User: The target is a RidA family protein from an Atribacteria bacterium.

Target sequence: METDLAPKPQGFYSQAVQVDNLIFTSRQLPIVPDSGEFIKGDIKKQTIQVLENIKAILESTGSSLENIIKTTIFIRDISQWKVVNRIYAGYFKKGIPPARSVIAAADIHNGANIEMEVIAYLK

Starting minibinder sequence: EIEYTILDVVIDEEDDDIVAKLTVEDEDGNEYSLFVFSDGDAYLVDSASGIIRDATSDFDKDDTSPTGKVKVN

In silico complex, binder last:
């Protein structure tokens, strides 16, 4: 499964895989979909772009952010969690929030500060 | 400067640090998300493309707009 409204995979993996009514995304990086450029240094903008990339992938399948059942968030610096969480809440504040894991990662590709993956369902 | 109609507002506030996420619509019906932070940063997101640009806005969470509108640069 793949959409041009999210970053193209740069390796041997898919943007997302569907099994029955479940959609599993790959870890999404703060990459601008049209240019392929990484967003540097700005944790707020990086977090927004990661979530928009996930949104684009899910919508291309007929799913949506409100169909997410699990999020996994990888963050390099846990001290930035508060601002990441506030942006995240803006995407999930309506309805029942997904199950969530937050993981402090030692390193993320190209020095990004955040990446995220989700499991969602198709209605 | 463009004026948008506010369709929805979600405010998250903790320790005097504020994030507002607005769902907004231009006069042609195109939908955007506007993120506004208490430090003055703002970002406008095109909902169809996911493209983000740096922005400024006149949104004030403590001031009710009589028209339900927000101006964004």
């Amino acid at each position: 499964m793949e959409t041009d409204l999210a970053p193209k995979p740069q390796g041997f993996y898919s943007q997302a895989v569907q099994v029955d009514n479940l959609i599993f995304t790959s870890r999404q990086l703060p990459i601008v979909p049209d240019s392929g450029e990484f967003i540097k240094g700005d944790i707020k903008k990086q977090t927004i772009q990661v979530l928009e990339n996930i949104k684009a992938i899910l919508e291309s399948t007929g799913s949506s952010l409100e169909n997410i059942i699990k999020t996994t968030i990888f963050i390099r610096d846990i001290s930035q969690w508060k601002v990441v969480n506030r942006i995240y809440a803006g995407y999930f504040k309506k309805g029942i929030p997904p199950a969530r894991s937050v993981i402090a990662a030692a390193d993320i590709h190209n020095g990004a500060n955040i990446e995220m993956e989700v499991i969602a369902y198709l209605k | 400067e463009i004026e948008y109609t506010i369709l929805d507002v979600v405010i998250d506030e903790e320790d005097d640090d504020i994030v507002a996420k607005l769902t907004v619509e231009d006069e042609d019906g195109n939908e955007y998300s506007l993120f506004v932070f208490s430090d003055g940063d703002a970002y406008l997101v095109d909902s169809a493309s996911g493209i983000i640009r740096d922005a400024t806005s006149d949104f004030d969470k403590d001031d009710t707009s009589p028209t339900g509108k927000v101006k964004v640069n």

All structures and binding effects discussed here are computed predictions, not measurements.

How does the binder's Y43R variant stack up against the starting design on binding?

Model: Far behind it, in the prediction. Binder Y43 hydrogen-bonds to target D42 and lies against K44, K45 and I48. With arginine there, the binder cannot be placed reliably, so there are no new contacts to explain the drop. The starting sequence remains the working design.

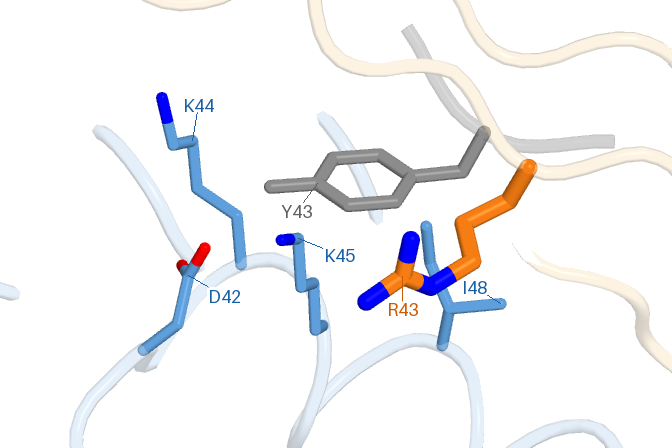
Y43R is shown near target D42, K44, K45 and I48, with the old side chain gray, the new one orange and target residues blue. Only one of the repeated predictions is pictured each time, with dashes for its possible hydrogen bonds; the text follows the consensus of the predictions, so the two can differ.

User: How does binding shift, if at all, with F35Q?

Model: It is predicted to shift downward, so the edit is dropped. Binder F35 rests against target I48 and Y91. Glutamine still reaches I48 and hydrogen-bonds to Y91, but that probably compensates poorly for the ring's nonpolar surface. Elsewhere, binder S47 gains a hydrogen bond to target E52, while binder D8 loses its salt bridge to target K94.

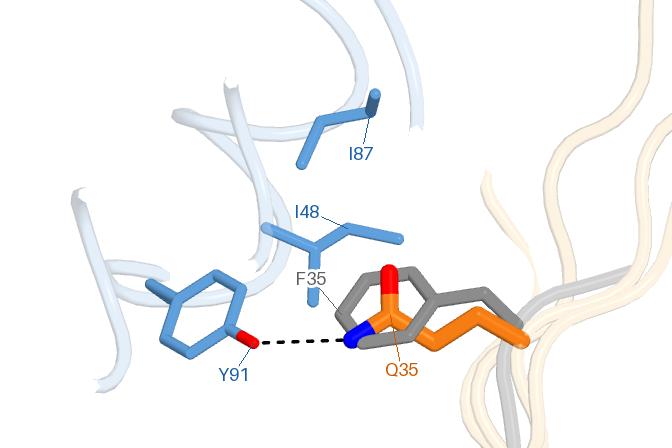
F35Q is shown with target I48, I87 and Y91.

User: Do K21L and F37V together reduce affinity?

Model: Yes, predicted affinity falls sharply, and neither is kept. Binder K21 lies against target G90 and Y91, and binder F37 against target K44 and I87. The variant has no dependable bound arrangement. Valine may be too short to replace the ring, but this step cannot separate the edits.

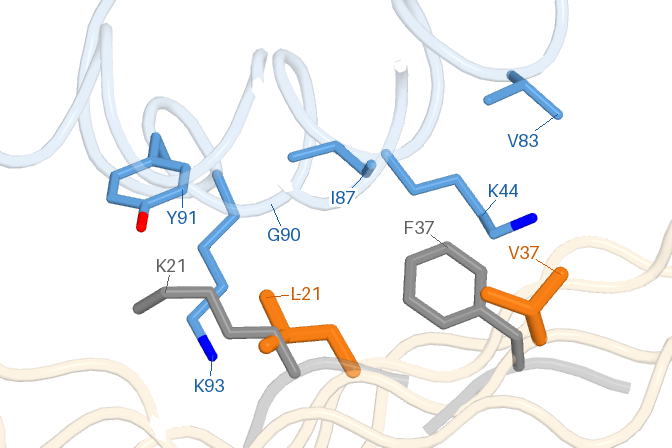
F37V and K21L are shown with target K44, V83, I87, G90, Y91 and K93.

User: Would I18W with K21L make a stronger or a weaker candidate?

Model: Stronger, by prediction, and it becomes the working design. Binder I18 has no consistent target contact, and W18 only grazes target R86. Binder L21 keeps target G90 but loses Y91. These contacts do not explain the gain.

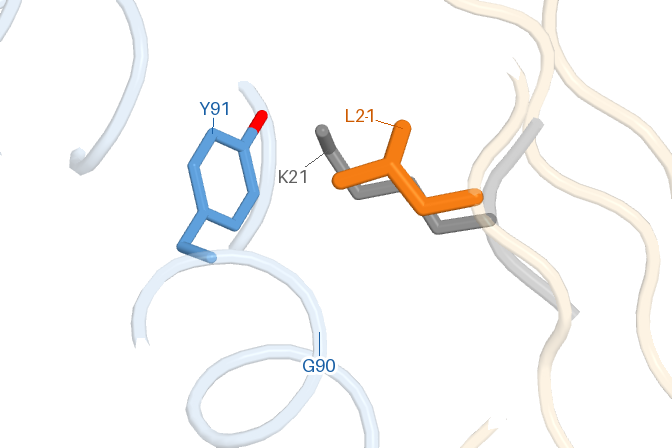
K21L is shown with target G90 and Y91.

User: How does adding V24L and Y43R stack up against the working design?

Model: Ahead of it in computed binding, so both carry forward. Binder position 24 has no lasting target contact before or after. Binder R43 replaces tyrosine's hydrogen bond to target D42 with a salt bridge and keeps I48, giving up K44 and K45. The charge pairing may help, but Y43R alone does very badly in the starting design, so its effect appears to depend on V24L or the edits already adopted.

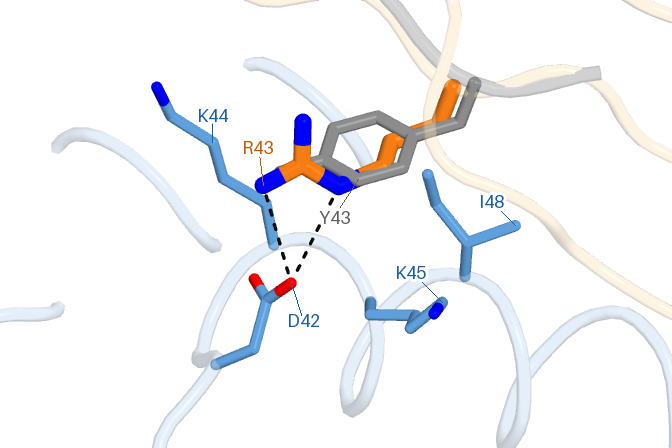
Y43R is shown with target D42, K44, K45 and I48.

User: Which way, if any, does binding move with E14Q and I52A?

Model: Steeply downward in the prediction, so the working design stands. Binder I52 nestles against target K45, I48 and Q49, all of which the small alanine lets go. Binder Q14 makes a hydrogen bond to target R86 in place of a salt bridge, and binder R43 loses its bridge to target D42. Lost packing and lost charge pairing could both contribute.

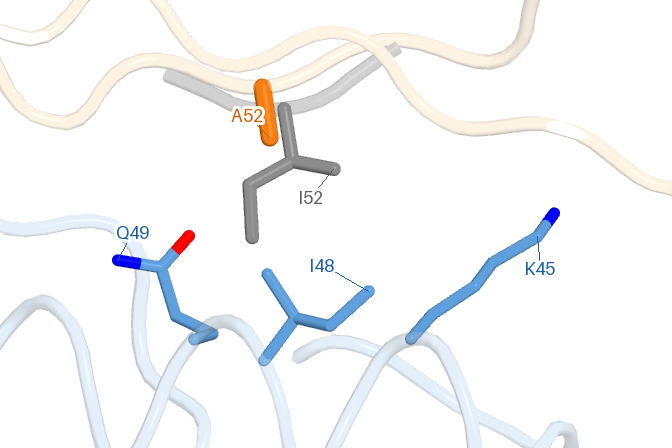
I52A is shown with target K45, I48 and Q49.

User: Do I11V and I52L reduce affinity?

Model: Yes, modelled affinity drops greatly, and both are discarded. Binder position 11 keeps its backbone hydrogen bond to target K93. Binder L52 holds target K45 and I48 but loses Q49, and gains elsewhere, including a salt bridge from binder E14 to target K82, do not compensate. Isoleucine's branching may fit this helix better, though I11V could share the blame.

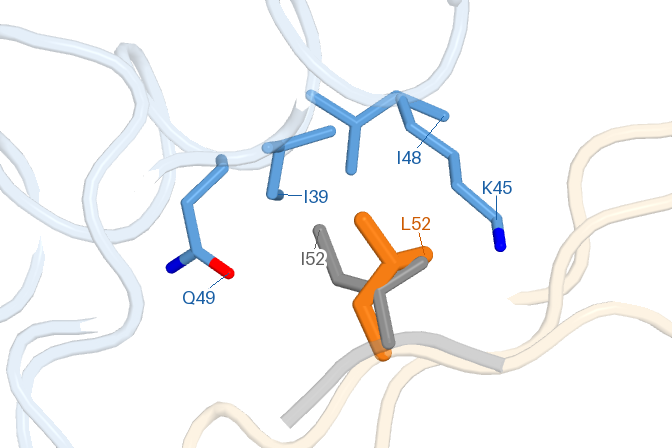
I52L is shown with target I39, K45, I48 and Q49.

User: Would L21D be a stronger or a weaker candidate?

Model: Much weaker, as predicted binding goes, so it is set aside. Like leucine, binder D21 touches target G90, but the binder's first strand loosens: D8 and V10 lose target K94, and I11 loses its backbone hydrogen bond to target K93. A short, charged side chain probably suits this spot less than leucine or lysine, which offer more hydrocarbon.

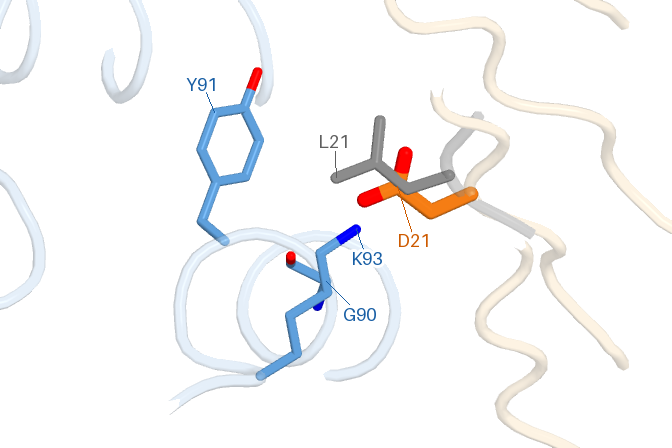
L21D is shown with target G90, Y91 and K93.

User: How does A48V compare with the working design?

Model: It falls behind in predicted binding and is not kept. This binder loop position only brushes target L5 with either side chain. Binder D17 gains a backbone hydrogen bond to target R86, and binder R43 reaches target K45, but neither change explains the decline.

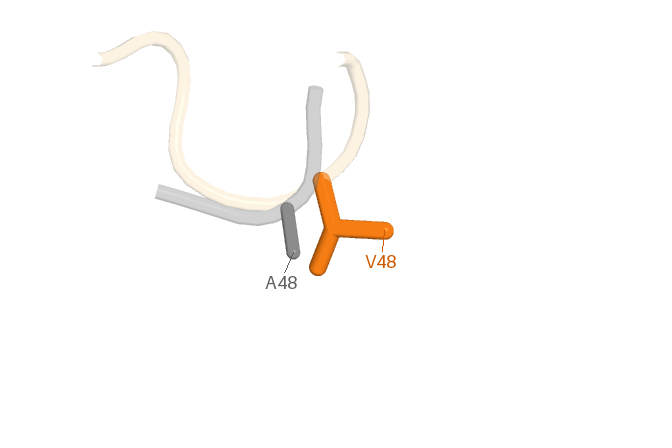
A48V is shown, with no target residue close enough to draw.

User: How does binding shift, if at all, with L21K?

Model: Upward, in the prediction, so the original lysine returns to the working design. Binder K21 reaches target Y91 as well as G90, plausibly thanks to its longer chain. Binder F37 also gains target V83, and binder R43 gains target K45. This suggests that I18W drives the earlier gain it shares with K21L, although the surrounding sequence now differs.

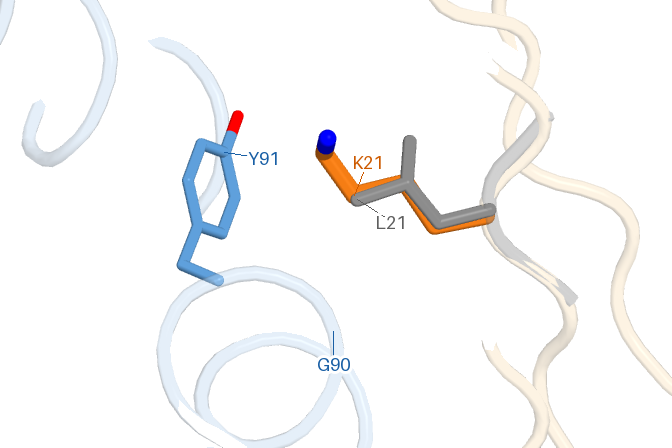
L21K is shown with target G90 and Y91.

User: Do F35N and R53L lower affinity?

Model: Yes, expected affinity is far lower, and neither stays. Binder F35 spans target I48, I87 and Y91, whereas asparagine reaches only I48. Binder position 53 loses a faint contact with target K45. The backbone hydrogen bond from binder G50 to target Q49 and the salt bridge from binder D54 to target K45 also go. Alongside F35Q, this suggests the ring matters, though R53L may contribute.

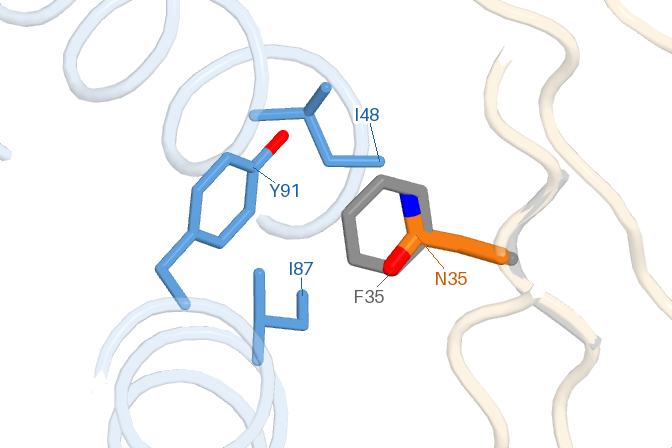
F35N is shown with target I48, I87 and Y91.

User: Would E31Y with I52W be a stronger or a weaker candidate?

Model: Far weaker, the prediction says, so the working design is unchanged. Binder E31 only skims target K55, while binder I52 fits against target K45, I48 and Q49. Tryptophan may be too bulky there, but with paired edits and no trustworthy placement of the variant, that is conjecture.

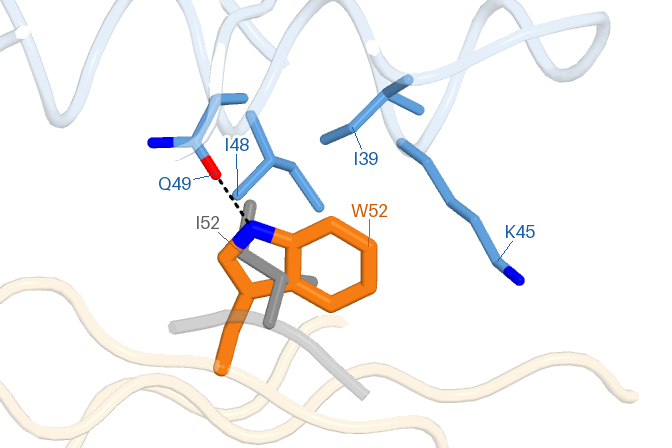
I52W is shown with target I39, K45, I48 and Q49.

User: How does F37I stack up against the working design?

Model: Far behind in modelled binding, so phenylalanine stays. Binder F37 covers target K44, V83 and I87, while isoleucine retains only K44. Binder V19 picks up target I87, but binder D17 loses its salt bridge to target R86. Being hydrophobic seems insufficient here without the ring's reach, which also fits the step containing F37V.

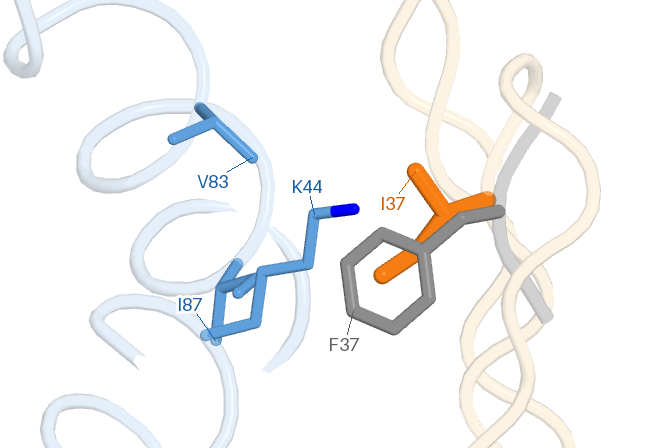
F37I is shown with target K44, V83 and I87.

User: Does binding shift with E13I and R53L?

Model: It shifts downward in the prediction, and both are dropped. Binder position 13 loses a marginal contact with target R86, while binder position 53 stays just within reach of target K45. The contacts explain little, though removing a negative charge near this basic surface might cost something.

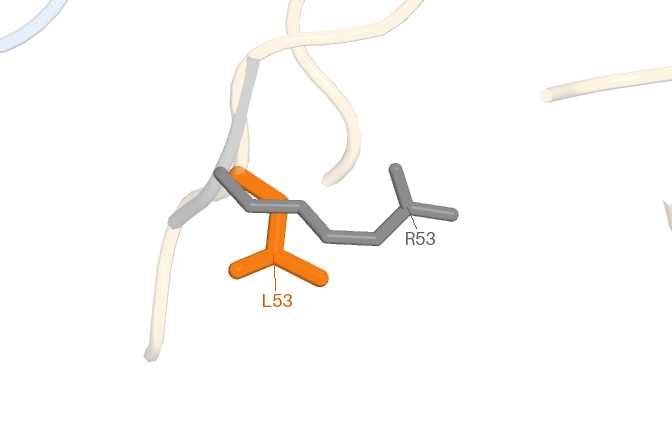
R53L is shown, with no target residue near enough to draw.

User: Do D12N and D54Y reduce affinity?

Model: Yes, computed affinity decreases a great deal, so neither carries forward. Binder D12 forms salt bridges with target R86 and K93, whereas asparagine merely rests against R86 and A89. Binder Y54 replaces a close approach of like charges at target D42 with a hydrogen bond, but gives up the salt bridge to target K45. The lost charge pairs probably dominate, with each edit's share unknown.

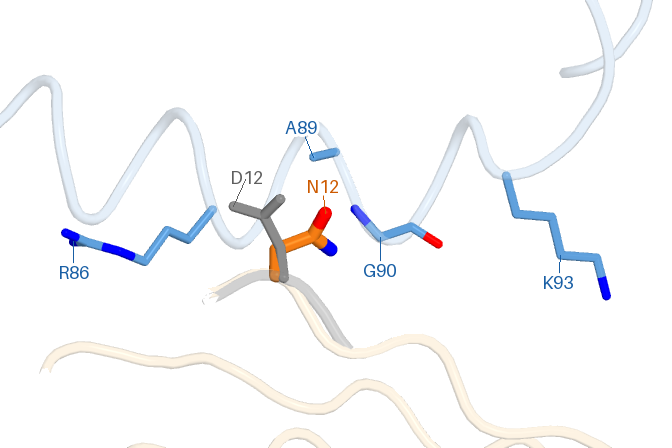
D12N is shown with target R86, A89, G90 and K93.

User: Would E31D be a stronger or a weaker candidate?

Model: Neither; it is predicted to be about equivalent, and the working design keeps E31. The shorter aspartate preserves the charge and loses only a glancing contact with target K55, which apparently matters little.

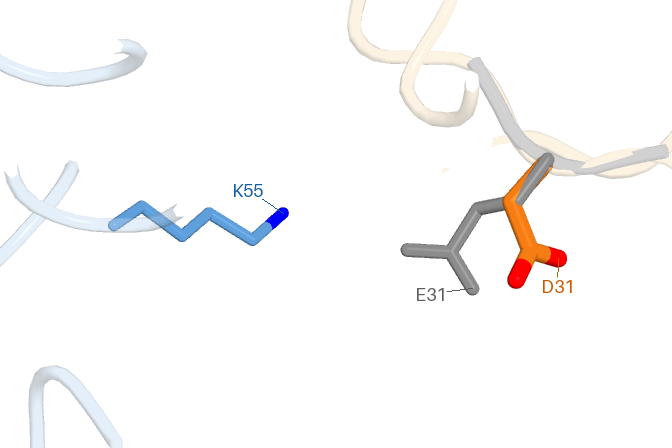
E31D is shown with target K55.

User: How do V10N and I52T together compare with the working design?

Model: They land far behind in predicted binding and are not adopted. Binder V10 lies against target G90, K93 and K94, and asparagine holds none of them. Binder T52 hydrogen-bonds to target Q49 but loses isoleucine's contacts with K45 and I48. Binder K21 also loses target Y91, and binder R43 its salt bridge to target D42. Both edits make a nonpolar contact polar, and either could be responsible.

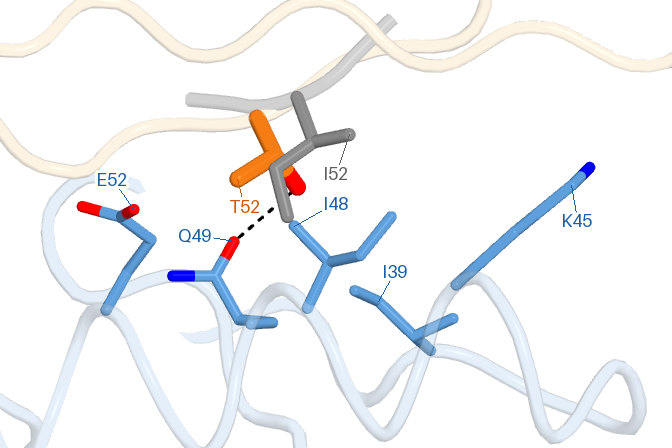
I52T is shown with target I39, K45, I48, Q49 and E52.

User: Which design is best overall, and what does this target want from a binder?

Model: The best carries I18W, V24L and Y43R, with K21 restored, and is predicted to bind far better than the start.

Its sequence is: EIEYTILDVVIDEEDDDWVAKLTLEDEDGNEYSLFVFSDGDARLVDSASGIIRDATSDFDKDDTSPTGKVKVN

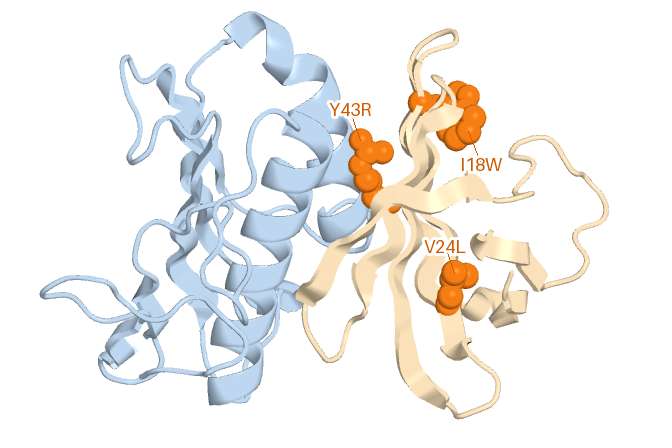
The whole final complex is shown with the target pale blue, the binder pale orange and side chains that differ from the start as orange spheres.

The predictions favor binder strands that lay well-fitted nonpolar side chains against the target's helices. They prefer aromatic rings at binder F35, over target I48, I87 and Y91, and at binder F37, over target K44, V83 and I87. Binder I52 looks worth preserving against target K45, I48 and Q49, as does binder V10 near target G90, though both change only in paired edits. At binder position 21, lysine is favored over leucine, and leucine over aspartate.

Around that core, the predictions favor complementary charges: binder D8, D12, E14 and D17 facing target R86, K93 and K94, and binder D39, D41 and D54 facing target K44 and K45. Binder I11 and G50 add backbone hydrogen bonds. Binder R43 pairs with target D42, but its value depends on context, and contacts do not explain what binder W18 and L24 contribute.

The predictions argue against shrinking the core side chains or making them polar, reshaping binder I52, putting aspartate at binder position 21, and neutralizing the acidic residues that form salt bridges.